# Substitutions in a nanobody against a Halanaerobium universal stress protein

The nanobody covered a largely acidic surface on its target, a universal stress protein from Halanaerobium. The surface comprised two helical segments, a strand and a short loop, with aliphatic and aromatic side chains among the carboxylates. All structures and binding outcomes described here were predicted by computation, and none was measured.

Target sequence: MNKILVAVDGSDSSKRAAEKAAELALSLDSEVTLIHVHTETAKPPTDQFNEVASYLSAETLAEIMDQKEERIRNEKEKIVEEAAVFFDKKGIEINKEVLYGDPADVVCDYAEENGFDLIVLADKGQGKVKRFLLGSISDKVVRHANISVLIVK

Starting nanobody sequence: QVQLQESGGGLVQAGGSLRLSCAASGGTLSDYTMAWFRQAPGKAREFAAGIGAGTSITDYEDSVKGRFTISRDNAKNTMYLQMNSLKPEDTAVYYCAATRDYSRRYRRDPEGYDYWGKGTQVTVSS

Here is the predicted structure of the unmutated complex.
């Protein structure tokens, strides 16, 4: 295993998955990338937001939108930074990525395009799951990935 | 909502070079899959080059491969297209386009992109 992709979502289970991946990466001397996929899809602006925006100068509106985008990005980067602590503690240098789209599709596509050997993720995510079922994201990744997948319980 | 602005177009002799820029505001460019499309008069808008969100993975249409280089400067929030060895058939309006969705199946399709610049004219004379 030369390259390991670890998918995290900020949940306790994904942090356990990251911690296990750090143990594995240290033993195998693997290159690691932590990835978080935000599921924000295209959404139309509300009519009330558009009406208020029409009263603002273009400069003021641009500043507000830039600050909002920066806050959202910082929140998602924090998810990855929190998981990175398990690797920092072991002296493992890692790559960090925040991407957008369907989490299962993006994880599989990113892993394939960048030549990863292993995908590591939790059996549960932010959603609720019966104990005998994988979460929807992990189930899709296991079914559709063309490389090895490690599910951490 | 990201806004895109192209620059750097112009008139150049065959064999010459141009560098196009696409400056982004209202979003962080590395979050987006980006592409350059081009449209010659009377033709459909066609993919020229693309760069994936959060990565250095690039893709090129066969006719520009080896001559065009796409890159991204995150510090300047700007995408570039370096065009070398230009030919008259490269004459077109060049558009930068962006989408947040990290999906391989939409990268060459104009319909897969949500945000577009206004375009910049590139004219290559004989």
């Amino acid at each position: 295993m030369n390259k390991i992709l670890v998918a995290v979502d900020g949940s306790d289970s994904s942090k356990r998955a990251a911690e296990k991946a750090a143990e594995l990466a240290l033993s195998l001397d693997s290159e690691v990338t932590l990835i978080h996929v935000h599921t924000e899809t295209a959404k139309p602006p509300t009519d009330q937001f558009n009406e208020v925006a029409s009263y603002l100068s273009a400069e003021t509106l641009a500043e507000i939108m830039d600050q909002k985008e920066e806050r959202i990005r910082n929140e998602k980067e924090k998810i990855v930074e929190e998981a990175a602590v398990f690797f920092d503690k072991k002296g493992i240098e890692i790559n960090k990525e925040v991407l957008y789209g369907d989490p299962a599709d993006v994880v599989c596509d990113y892993a394939e395009e960048n030549g990863f050997d292993l995908i590591v993720l939790a059996d549960k995510g932010q959603g609720k799951v019966k104990r005998f079922l994988l979460g929807s994201i992990s189930d899709k990744v296991v079914r559709h990935a063309n490389i090895s997948v490690l599910i951490v319980k | 909502q990201v806004q895109l602005q192209e620059s750097g177009g112009g008139l150049v002799q065959a064999g010459g070079s141009l560098r196009l820029s696409c400056a982004a505001s209202g979003g962080t460019l590395s979050d987006y899959t980006m592409a350059w499309f081009r449209q010659a008069p009377g033709k459909a808008r066609e993919f020229a080059a693309g760069i994936g969100a959060g990565t250095s993975i690039t893709d090129y249409e066969d006719s520009v491969k080896g001559r065009f280089t796409i890159s991204r400067d995150n510090a300047k929030n700007t995408m570039y297209l370096q065009m070398n060895s230009l030919k008259p058939e490269d004459t077109a309006v060049y558009y930068c386009a962006a989408t947040r969705d990290y999906s391989r199946r939409y990268r060459r399709d104009p319909e897969g992109y949500d945000y577009w610049g206004k375009g910049t004219q590139v004219t290559v004379s004989s």

Residues are numbered sequentially along each chain, without an antibody numbering scheme. Each candidate was made from, and compared with, the best design up to that point, called the parent.

In the starting model, the binder's CDR1 lay against target D66, R73 and Y100. In CDR3, binder R100 formed salt bridges with target E40 and E69, R104 with target E112 and E113, and R107 with target E113. Binder Y102 lay between the target's strand and one helix.

## CDR3 and the neighboring loops

Taken on its own, Y to Q at position 102 appeared to strongly disfavor predicted binding. The tyrosine had packed against target L99, V106, D109 and Y110 and hydrogen-bonded to target E113, while its backbone paired with that of target Y100. The candidate could not be placed reliably on the target. Glutamine can form hydrogen bonds, but probably could not replace the ring's broad packing surface.

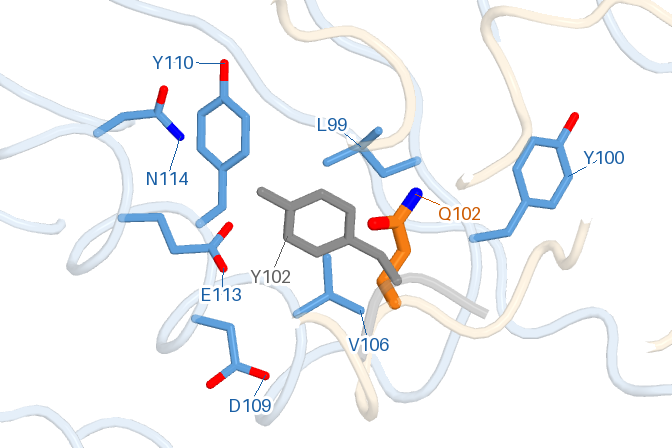
Y to Q at position 102, overlaid on the parent's pose, with the old side chain in gray, the new one in orange and target residues, including L99, V106, Y110 and E113, in blue. Each close-up shows one of several predicted models, with close polar atoms joined by dashes; only those that persist from model to model count as bonds in the text.

The form combining G to Y at position 54 with Y to D at position 102 was predicted to perform far worse than the parent. Binder G54, in CDR2, had only grazed target E97 and L99, and the candidate had no dependable pose. Aspartate at 102 would bring a negative charge near target D109 and E113, and tyrosine at 54 might crowd the strand, but their effects were not separated.

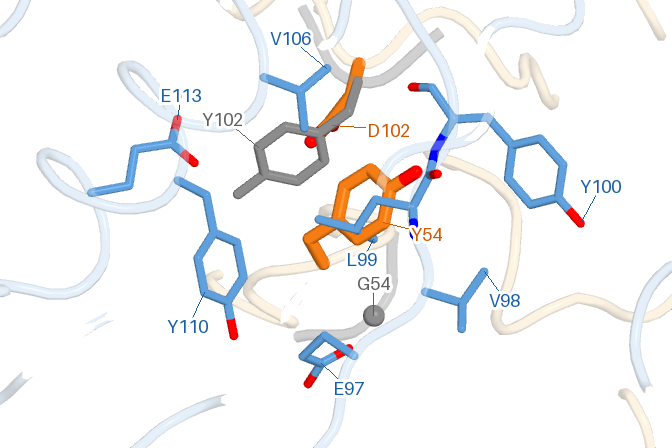
G to Y at position 54 and Y to D at position 102, overlaid on the parent's pose near target E97, L99, Y110 and E113.

Together, D to P at position 31 and S to R at position 103 greatly reduced modelled affinity. Binder D31 had formed a salt bridge with target R73 and packed against target Y100, whereas binder S103 had only brushed target D109. The binding mode became uncertain. Proline may have distorted CDR1, or arginine may have been too large for its place in CDR3.

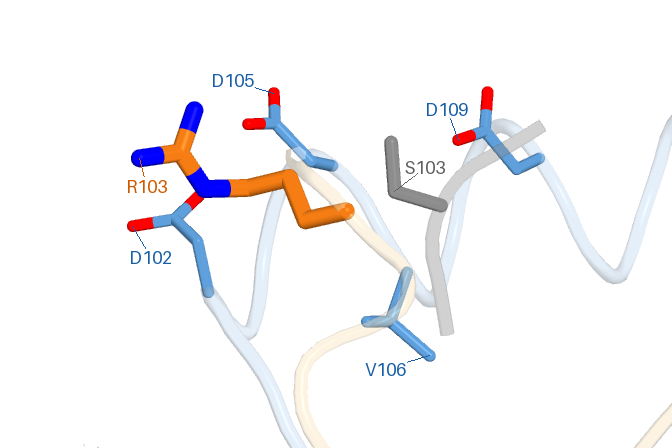
S to R at position 103, overlaid on the parent's pose beside target D102, D105, V106 and D109.

By itself, Y to F at position 113 appeared to disfavor computed binding. This CDR3 tyrosine had made no persistent contact with the target, yet the candidate lacked a reliable pose. The contacts did not explain the result, although the hydroxyl might have helped to shape the loop.

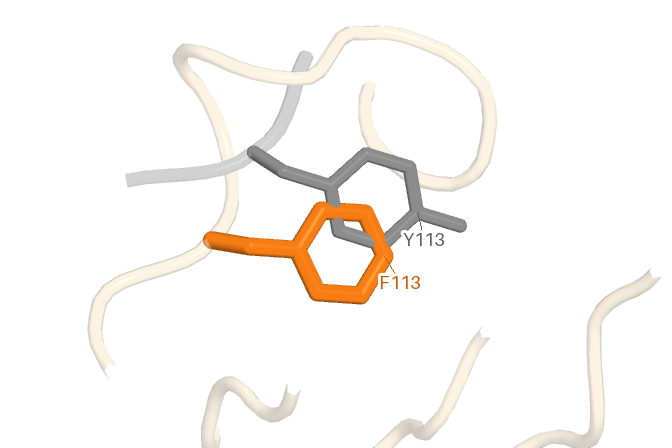
Y to F at position 113, with no target residue near enough to be drawn.

## CDR2 beside the target helix

The form with I to V at position 57 performed better than the parent in the prediction. The isoleucine had made only marginal contact with target E113 and N114, whereas the valine packed against E113. Being one carbon smaller, it may have let CDR2 settle more closely against the helix. This candidate became the parent.

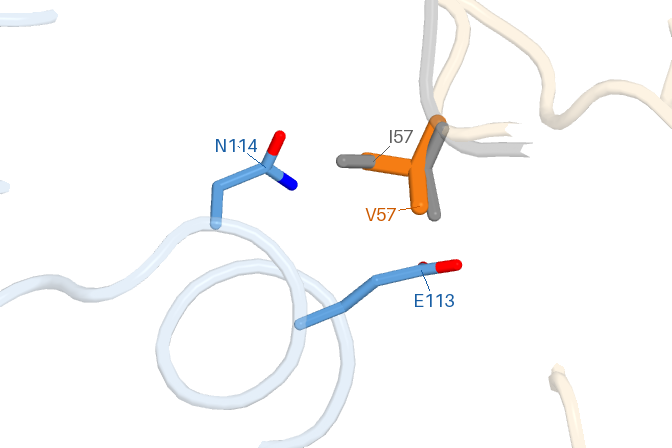
I to V at position 57, beside target E113 and N114.

## CDR3 across the target's loop, strand and helix

The pairing of D to L at position 101 with D to G at position 114 was predicted to enhance affinity. Binder D101 had lain at the fringe of target Y100 and G101, while the leucine packed against target E40. Binder position 114 had no lasting target contact in either form. Elsewhere, binder Q1 met target D66, the backbone of binder G54 hydrogen-bonded to target Y110, and binder R104 added a salt bridge with target D109, although binder D31 lost its packing on target Y100.

Removing two negative charges plausibly suited this acidic surface, but the gain could not be assigned to either substitution. Both were carried forward.

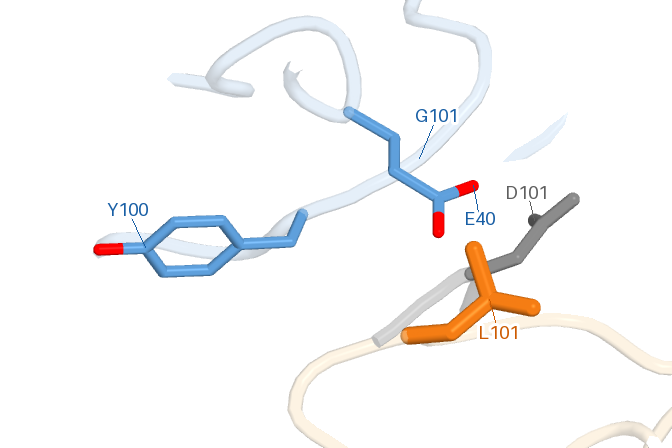
D to L at position 101, near target E40, Y100 and G101.

On its own, L to G at position 101 appeared to weaken predicted binding sharply. Packing on target E40 gave way to a glancing contact with target Y100. Binder D31 regained its contact with that tyrosine, but the Q1 contact and the bridge from binder R104 to target D109 disappeared. Since glycine is also uncharged, the leucine probably contributed through its bulk or by restraining the loop.

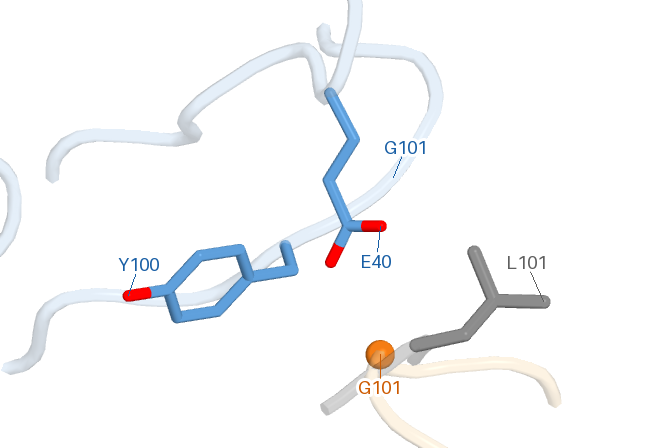
L to G at position 101, near target E40, Y100 and G101.

The form with Y to F at position 102 was computed to perform worse than the parent. Phenylalanine kept the packing against target L99, V106, D109 and Y110 and the backbone bond to target Y100. Only the hydrogen bond to target E113 was lost, suggesting that the hydroxyl mattered in addition to the ring.

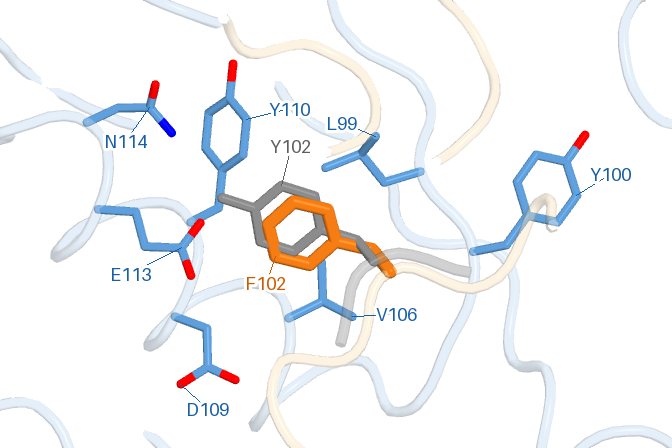
Y to F at position 102, among target L99, Y100, V106, D109, Y110 and E113.

In combination, Y to V at position 102 and R to N at position 107 caused a large drop in predicted affinity. No credible pose remained. Valine lacked the ring and hydroxyl of binder Y102, and neutral asparagine could not reproduce the salt bridge from binder R107 to target E113. Either loss could have contributed.

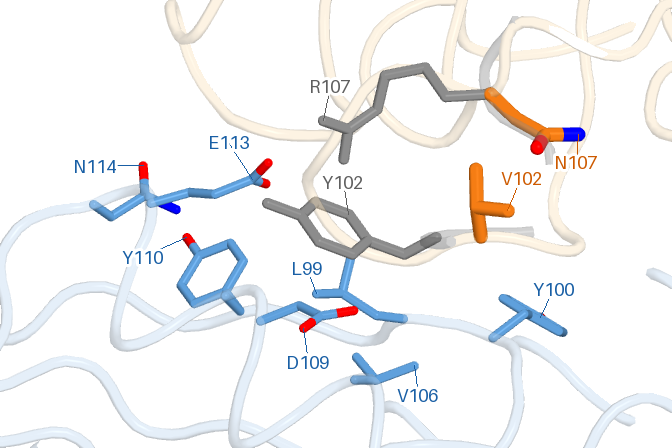
Y to V at position 102 and R to N at position 107, overlaid on the parent's pose near target V106, D109, Y110 and E113.

## CDR1 and the charged helix

Taken alone, D to R at position 31 appeared to favor binding in the model. The aspartate's salt bridge with target R73 was replaced by one from the arginine to target E70. The arginine also packed against R73 despite their like charges, and binder Q1 lost its packing on target D66. Nearby carboxylates, including target E70 and E77, probably offset the repulsion. The substitution was retained in the new parent.

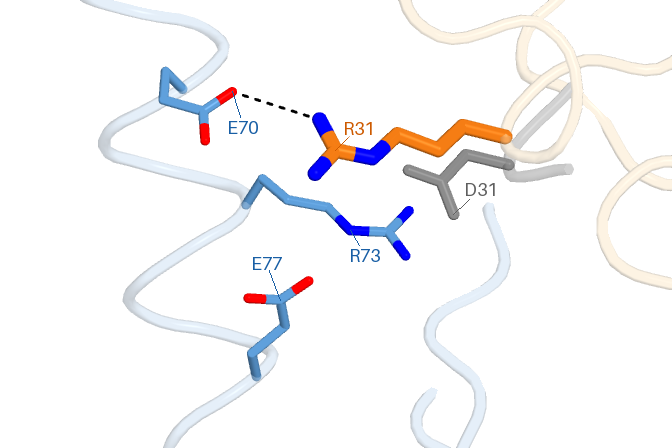
D to R at position 31, beside target E70, R73 and E77.

## CDR2 and CDR3 around target Y110 and E113

The form with T to V at position 55 was expected to bind less well than the parent. The threonine had hydrogen-bonded to target N114. Valine, similar in shape but without a hydroxyl, packed against target Y110 and N114 instead, and the backbone bond from binder G54 to Y110 was lost. The added nonpolar contact apparently did not make up for the hydrogen bonds.

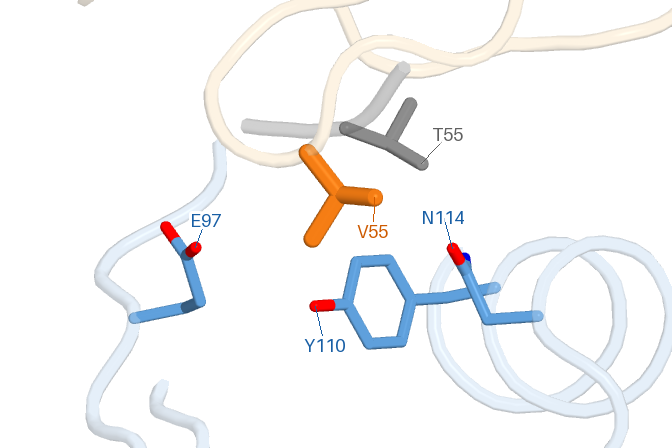
T to V at position 55, near target E97, Y110 and N114.

Changing Y to I at position 102 markedly reduced modelled affinity. Isoleucine packed against target L99, V106 and Y110 and kept the backbone bond to target Y100, but lost contact with target D109 and the hydrogen bond to target E113. The hydrogen bonds of binder G54 and T55 also vanished. Hydrophobicity alone thus seemed insufficient, and the tyrosine may have helped to position CDR2.

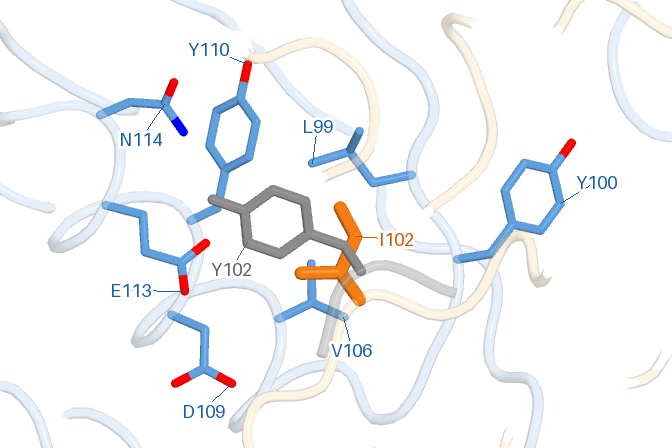
Y to I at position 102, among target L99, Y100, V106, D109, Y110 and E113.

Taken together, Y to F at position 102 and R to G at position 107 appeared to strongly disfavor predicted binding. The pair removed both a hydrogen bond and a salt bridge to target E113, and the binder's placement became unreliable. Phenylalanine alone had been less damaging, which implicated the loss of binder R107, although that comparison used an earlier parent.

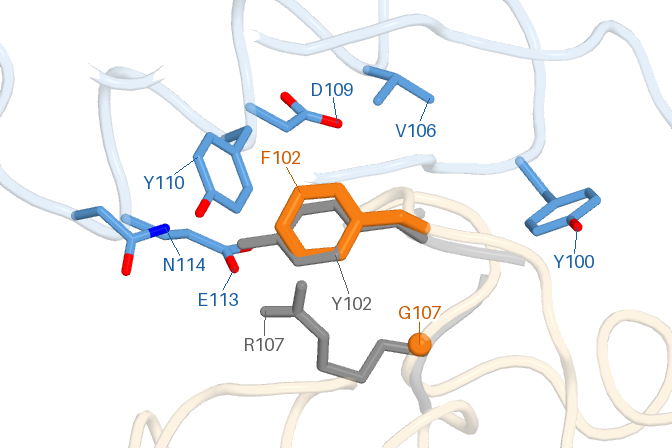
Y to F at position 102 and R to G at position 107, overlaid on the parent's pose near target D109, Y110 and E113.

The form carrying Y to F at position 32 and G to P at position 54 fell below the parent in predicted binding. Binder position 32 lost its faint contact with target E69. The proline packed against target E97, L99 and Y110, but, having no amide hydrogen, lacked the glycine's backbone bond to Y110. Binder Y102 gained a hydrogen bond to target N114 and binder R105 a salt bridge with target D105, while binder R104 lost its bridge to target E113. The interface seemed to have shifted, with neither substitution identifiable as the cause.

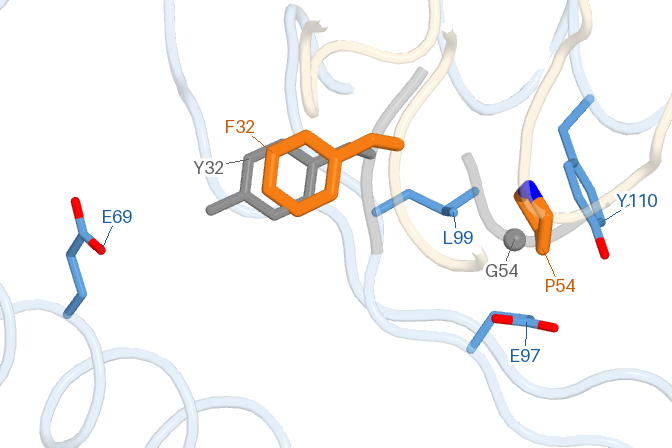
G to P at position 54 and Y to F at position 32, with target E69, E97, L99 and Y110.

Combining V to I at position 57 with R to Y at position 107 lowered computed affinity substantially. Binder V57 had packed against target E113 and binder R107 had formed a salt bridge with it, but the candidate yielded no trustworthy pose. Isoleucine had been compatible with a pose in the starting design, so the missing positive charge probably contributed, though position 107 was never varied alone.

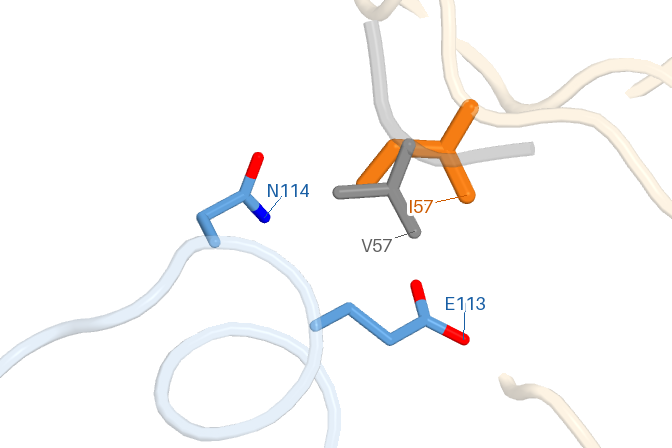
V to I at position 57, overlaid on the parent's pose beside target E113 and N114.

## The resulting interface

The best design carried D to R at position 31, I to V at position 57, D to L at position 101 and D to G at position 114. It was predicted to bind far better than the starting nanobody, with a confidently modelled interface.

Final nanobody sequence: QVQLQESGGGLVQAGGSLRLSCAASGGTLSRYTMAWFRQAPGKAREFAAGIGAGTSVTDYEDSVKGRFTISRDNAKNTMYLQMNSLKPEDTAVYYCAATRLYSRRYRRDPEGYGYWGKGTQVTVSS

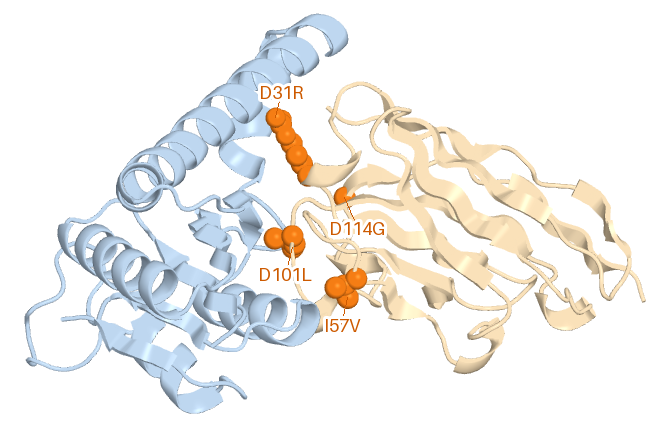
The whole final complex, with the target in pale blue, the binder in pale orange and side chains that differ from the start as orange spheres.

The predictions favored tyrosine at binder position 102, with its ring against target V106, D109 and Y110 and its hydroxyl bonded to target E113. Even phenylalanine fell short. Around it, binder R100 bridged to target E69, R104 to target D109, E112 and E113, and R107 to target E113. Every candidate lacking R107 fared much worse, though each also carried a second substitution.

Toward the edges, the models favored arginine at binder position 31 to reach target E70, and leucine at 101 to cover target E40, T41 and A42. In CDR2 they favored a compact valine at 57 and the hydroxyl of T55, with G54 supplying a backbone hydrogen bond. They argued against shrinking position 101 to glycine, trading hydrogen bonds for nonpolar contact, or assuming that a residue away from the interface, such as binder Y113, could be changed freely.